Side-chain swaps in a minibinder against a STAS/SEC14 domain protein

A phenylalanine on a target helix lay at the centre of the site, among other aromatic and aliphatic side chains. The target was a STAS/SEC14 domain-containing protein from Sphingomonadales, and the binder was a 64-residue helical miniprotein. All structures and binding outcomes described here were computed rather than measured.

Target sequence: MLAVECDKAAGFAELTLDGAMTGDEYAKVISAIDDALQSHDKLNLVCVLRHFGPVDWSIWPKDLVFHATHRNWMKHVAIVSDMGWVEPTMKVFAPFYAAEIQCFPLAKLDEARAWARTGSITRAAD

Starting binder: SYDSLPSKILEKLLAKLGDDEDVKEVLKIAAKWGPIGVLVFLKNNPDLHKKVMKKVQEAMEEEQ

Computed backbone of the complex, before any changes:
Amino acid sequence: MLAVECDKAAGFAELTLDGAMTGDEYAKVISAIDDALQSHDKLNLVCVLRHFGPVDWSIWPKDLVFHATHRNWMKHVAIVSDMGWVEPTMKVFAPFYAAEIQCFPLAKLDEARAWARTGSITRAAD
Amino acid sequence: SYDSLPSKILEKLLAKLGDDEDVKEVLKIAAKWGPIGVLVFLKNNPDLHKKVMKKVQEAMEEEQ
């Protein structure tokens, strides 16, 4: 299951991956992101990765291109996971993105949310 | 000139990784599908994941 919760006014979206991902679920995420980018230059993201499952790429819209792929649409990206391979892999690919990417354990989901919104783990003692 | 620090790092990384077609394919997926997409793809392609990680580590060692 892939789900999205979007706070459009704040330019923030939280994605949750828990098991298998469908093309329809991915299309809903893309639509929500594209909609939020109508009023924001960049979005802050939290990606909660609980479990990875199979993806049937044969039903995936092959011409579905992330409309923001040629624009640096991500500002802060918090990757939240307890899977040990995720952080080393994201360290390899983080330089590829024009975003600040930081990895958090699931136990620190609230820290991840705060950092994604502000760039600070502590909201400047506000 | 666009002075994005991630763009400069990306150019260095591409230069280090050379002509490896498998690595280039993963980088295209990373650009097209974003961070979640690349993680999902590599999870479903574990041999390619191992190859990419090895190639990056070798490129980083060659810079030393």

The binder initially surrounded that residue, target Phe93, with side chains from its second, third and fourth helices. Each mutant was made from the best design so far and compared with it.

For L13V, G34S and I36L, predicted binding was about steady, and the swaps were dropped. Binder Val13 gained contact with target Phe96, while Ser34 kept the glycine's backbone hydrogen bond to target Tyr97. Binder Ile36 had rested on target Leu15 and Cys47, whereas leucine only brushed that hydrophobic region.

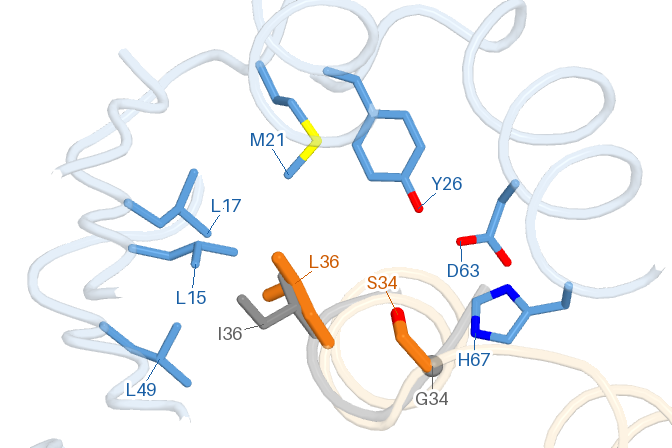
I36L and G34S near target Leu15, Leu17, Tyr26 and Asp63, with old side chains gray, new ones orange and target residues blue. In every panel, a dashed line is a polar contact in that particular model; the discussion ignores those that don't recur across predictions.

The L5K, L10M and P35I mutant was a weaker predicted binder. In the first helix, Lys5 remained off the target and Met10 reached target Pro95. Binder Ile35 kept the proline's contacts with target Met74, Met90 and Tyr97 and added Val77 and Ile101, so contacts did not explain the decline. Proline may have helped to shape the start of the third helix.

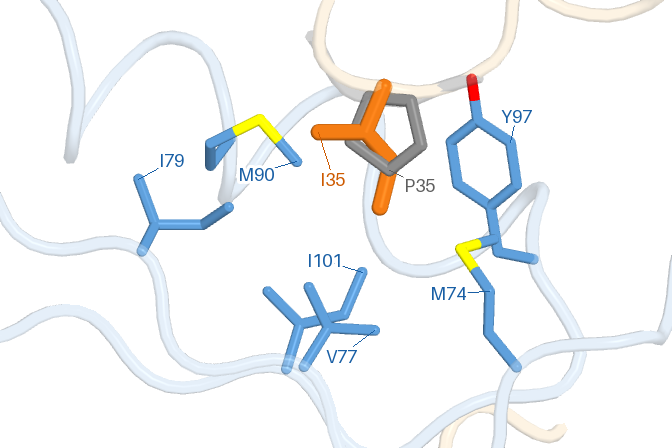
P35I among target Met74, Met90, Tyr97 and Ile101.

With G34S and L42F, the binder was expected to bind about equally well, and neither swap was kept. The pose shifted, and binder Ser34 exchanged the bond to target Tyr97 for hydrogen bonds to Asp63 and His67. Binder Phe42 lay against target Phe93, as leucine had.

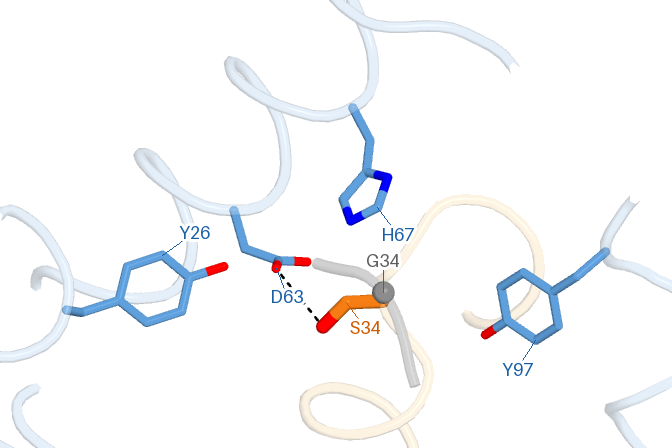
G34S with target Asp63, His67 and Tyr97.

The model suggested that A31G, K32L and K43R left affinity about where it was, so the starting design was retained. In a shifted pose, binder Gly31 lost a faint contact with target Thr69, while Leu32 settled on target Leu64 and Val65, which lysine had at most grazed. Binder Arg43 covered target Phe52 and Trp85 as lysine had.

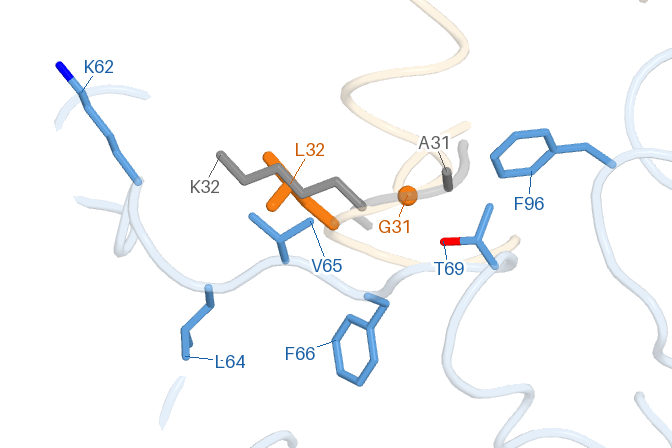
K32L and A31G near target Leu64, Val65 and Thr69.

According to the prediction, L10M, W33Y and I36L made the binder better at holding the target, and this mutant became the best design so far. Binder Met10 reached target Pro95 and Phe96, where leucine had made no steady contact. Binder Tyr33 gave up the tryptophan's contact with target Trp57 but stayed against Tyr26 and Trp60, adding a hydrogen bond to the Trp60 backbone. Binder Leu36 again touched only lightly. The tyrosine's hydroxyl or the methionine's flexible reach may have helped, but neither was tested alone.

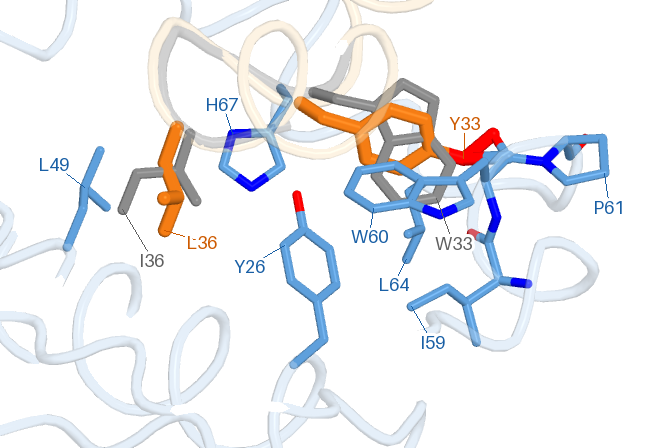
W33Y and I36L near target Tyr26, Leu49 and Trp60.

Swapping in A30Y, A31P and M53Y gave a far weaker predicted binder. No reliable complex emerged, so the new contacts were unknown. Binder Ala30 had sat against target Phe93 and bonded through its backbone to Tyr97, and binder Met53 had covered target Pro88, Thr89 and Val92. Tyrosines may have crowded these sites, or proline may have distorted the second helix.

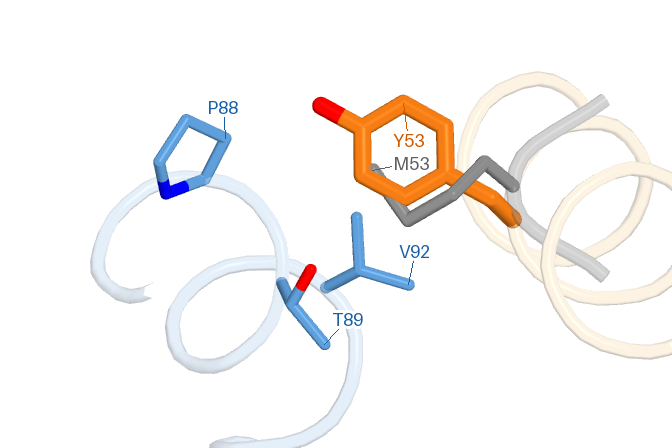
M53Y with target Pro88, Thr89 and Val92.

For I9L, L42F and K43H, predicted binding was higher, and all three swaps were carried forward. Binder Leu9 met target Pro95, which isoleucine had no longer held steadily. Binder Phe42 extended the leucine's contact with target Phe93 to Thr89, and His43 replaced lysine against target Phe52 and Trp85. Rings plausibly suited this aromatic surface, although L42F had earlier been part of a neutral mutant.

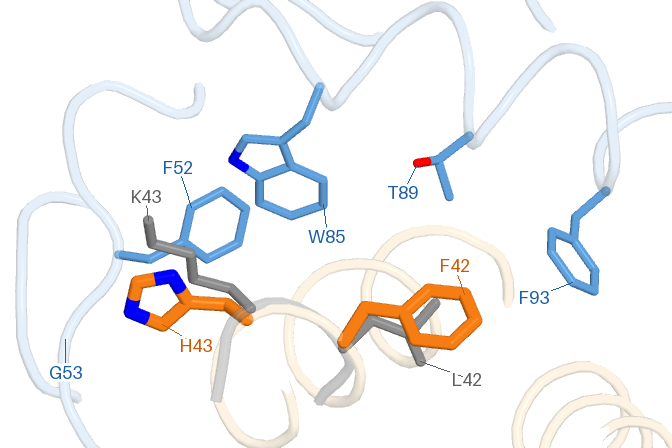
K43H and L42F against target Phe52, Trp85, Thr89 and Phe93.

The L5K and L13V mutant was a stronger predicted binder and became the best design so far. Neither position touched the target steadily before or after. However, binder Met10 traded target Phe96 for Val92, and binder Leu14 gained target Val92 and Phe93. The benefit was probably indirect, through the seating of the first helix.

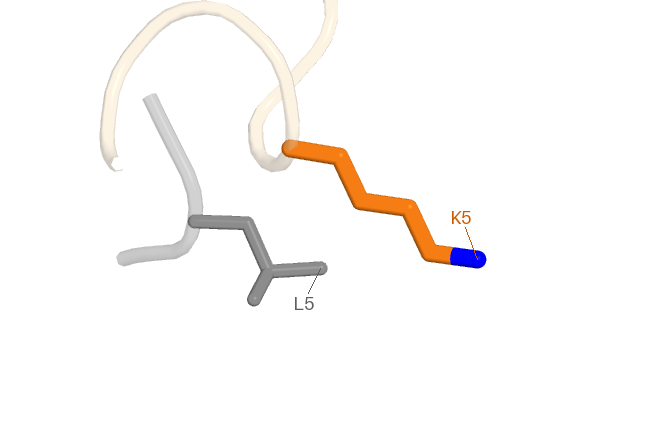
L5K, with the old binder laid onto the new pose and no target residue close enough to draw.

With G34S, G37R and H49R, the binder was expected to bind far worse. Binder Ser34 lost the bond to target Tyr97 and met Met74. Where glycine had grazed target Trp57, binder Arg37 lay on Trp60 and formed a salt bridge with Asp63. In the fourth helix, Arg49 stayed on target Trp85 but lacked the histidine's hydrogen bond to Thr89. The pose shifted, and binder Met10 and Leu14 left target Val92.

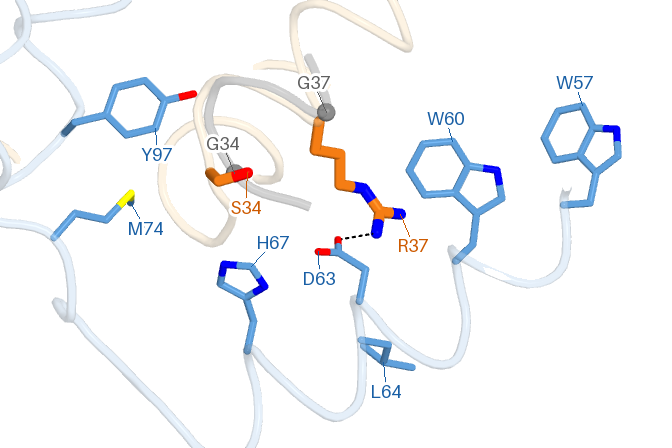
G34S and G37R near target Trp60, Asp63, Met74 and Tyr97.

The model suggested that Y33G and G37R lowered affinity. Binder Tyr33 had nestled among target Tyr26, Trp57 and Trp60, whereas glycine only skimmed His67 and Tyr97. Binder Arg37 again paired with target Asp63 in a shifted pose, but this apparently did not offset the lost aromatic packing and displaced first helix.

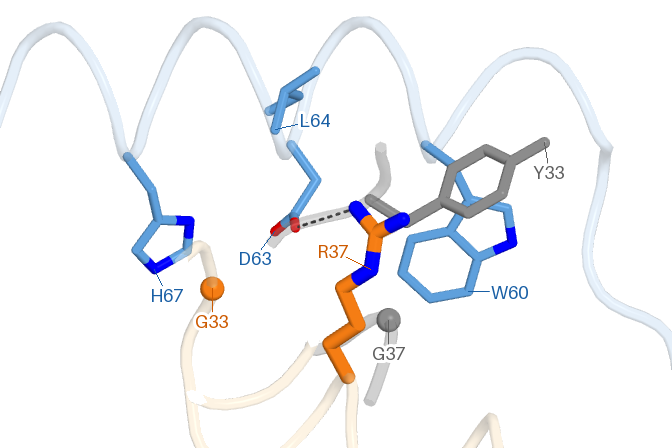
Y33G and G37R near target Trp60, Asp63 and His67, with the old binder laid onto the new pose.

According to the prediction, K32R, Y33G and N44D made the binder worse at holding the target. Binder Arg32 gained target Leu64 and Val65, but Gly33 again vacated the aromatic cluster. Binder Asn44 had hydrogen-bonded to the backbone of target Gly53 and Val55, whereas aspartate bonded to Trp57. Its carboxylate cannot donate hydrogen bonds as an amide does, which may have contributed.

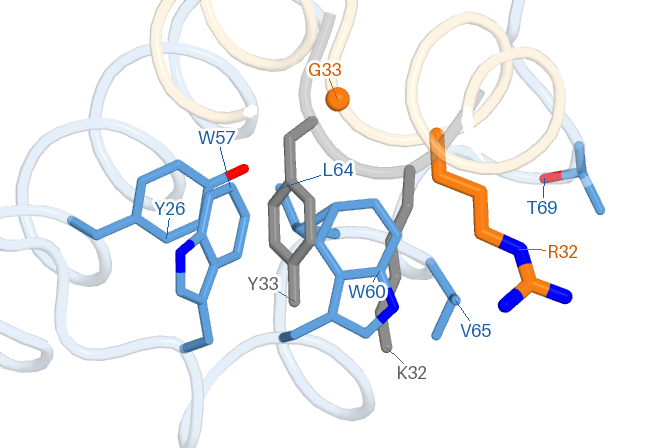
K32R and Y33G near target Tyr26, Trp60, Leu64 and Val65.

Swapping in P35I and M60L gave a far weaker predicted binder. Binder position 60 stayed clear of the target, while Ile35 lost the proline's contact with target Met74. The pose shifted and the first helix left target Val92. With the earlier P35I mutant, this pointed to the proline as the likelier cause.

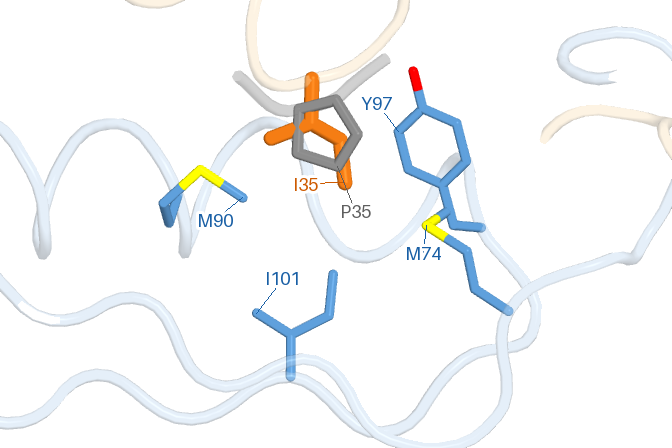
P35I beside target Met74, Met90 and Tyr97.

For V40G, F41I and N44S, predicted binding was far lower. Binder Val40 had fitted among target Met21, Phe52, Val55 and Trp57, a space that glycine left largely empty. Binder Ile41 only grazed target Trp57, on which phenylalanine had rested, and Ser44 lost the asparagine's bonds to the target backbone. All three smaller side chains probably loosened the third helix's grip.

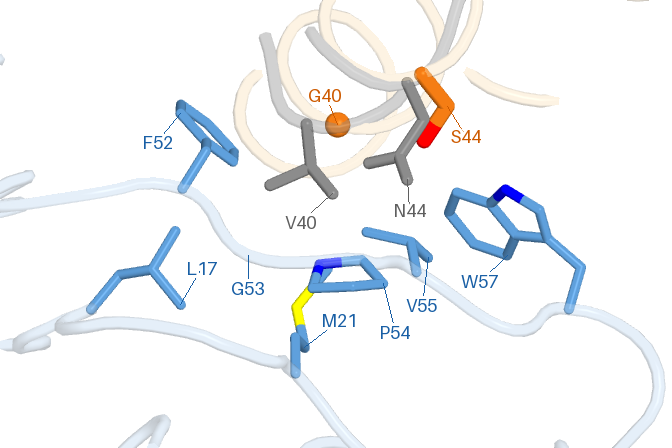
V40G and N44S near target Met21, Phe52, Gly53, Val55 and Trp57.

The P35I and H49R mutant was a far weaker predicted binder. Of the proline's target partners, binder Ile35 retained only Met90, and Arg49 again lacked the hydrogen bond to target Thr89. Either loss could have mattered.

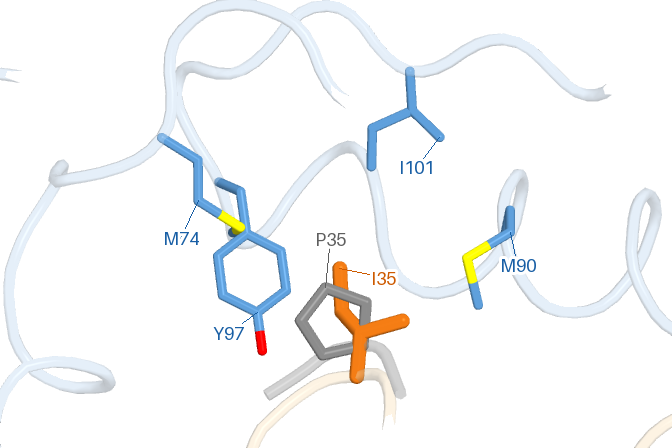
P35I with target Met74, Met90, Tyr97 and Ile101.

With K32G and G37R, the binder was expected to bind worse. Binder position 32 touched the target only faintly with either residue, although glycine may have destabilized its helix. Binder Arg37 again bridged to target Asp63, while the pose shifted and binder Met10 lost target Val92 and Pro95.

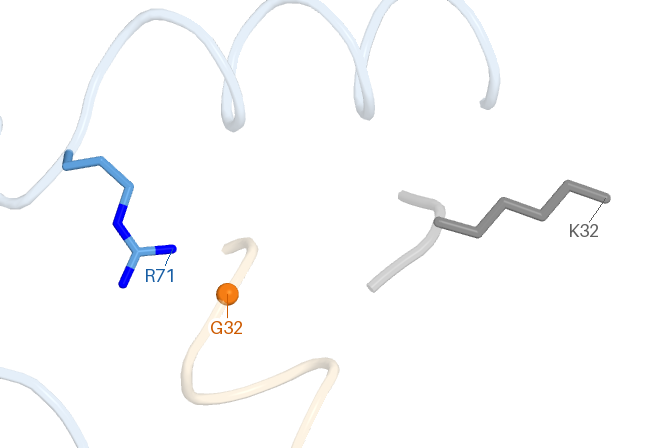
K32G near target Arg71, with the old binder laid onto the new pose.

The model suggested that E11N, L27Y and N44H left affinity far lower. Binder Asn11 lost the glutamate's contact with target Pro95, and Tyr27 kept target Phe96 but lost the leucine's hold on Phe93. Binder His44 bonded to the backbone of target Gly53 but no longer to that of Val55. The decline could have reflected any of these losses.

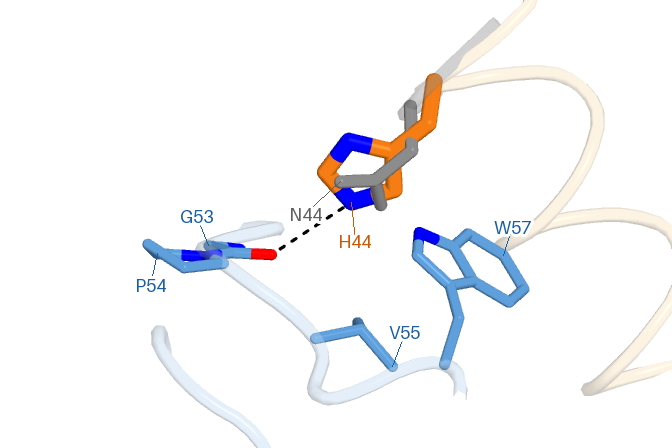
N44H beside target Gly53, Pro54 and Val55.

According to the prediction, G37R and H49R made the binder far worse at holding the target. Binder Arg37 lay on target Trp60 without a salt bridge, and Arg49 kept target Trp85 but not the bond to Thr89. The pose shifted, as in every G37R mutant, suggesting that arginine was too bulky there.

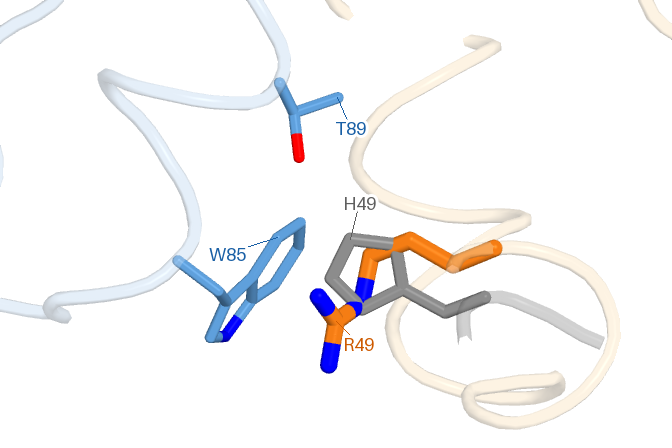
H49R beside target Trp85 and Thr89.

The best design overall carried L5K, I9L, L10M, L13V, W33Y, I36L, L42F and K43H. It was predicted to bind far better than the starting design, with a confidently modelled interface.

Final binder: SYDSKPSKLMEKVLAKLGDDEDVKEVLKIAAKYGPLGVLVFFHNNPDLHKKVMKKVQEAMEEEQ

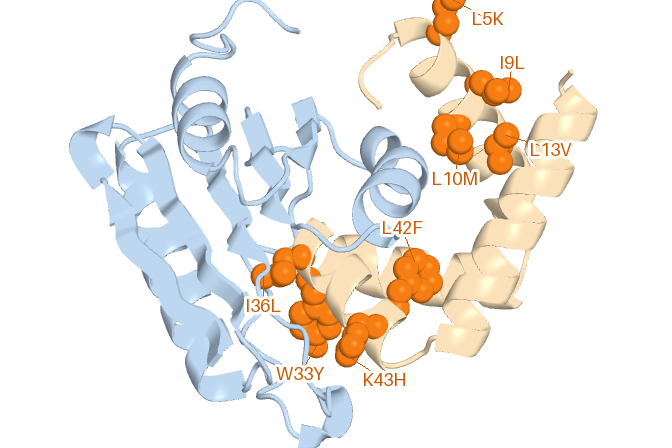
The final complex, with the target pale blue, the binder pale orange and side chains that differ from the start as orange spheres.

The predictions favored hydrophobic cover of target Val92, Phe93, Pro95 and Phe96, supplied by binder Met10, Leu14, Leu27 and Phe42, among others. They also favored tyrosine at binder position 33 against target Tyr26, Trp57 and Trp60, and proline at 35 against Met74, Met90 and Tyr97. Nonpolar binder Leu39, Val40 and Phe41, together with His43, covered the patch around target Phe52, Trp57 and Trp85. The preferred polar contacts ran from the backbone of binder Ala30 and Gly34 to target Tyr97, from binder Asn44 to the backbone of target Gly53 and Val55, and from binder His49 to target Thr89.

The predictions disfavored mutants with glycine at binder position 33 or 40, isoleucine at 35, arginine at 37 or 49, or a replacement for Asn44, as well as the combination of A30Y, A31P and M53Y. Because swaps always came in groups, these preferences remained inferences, best supported where they recurred.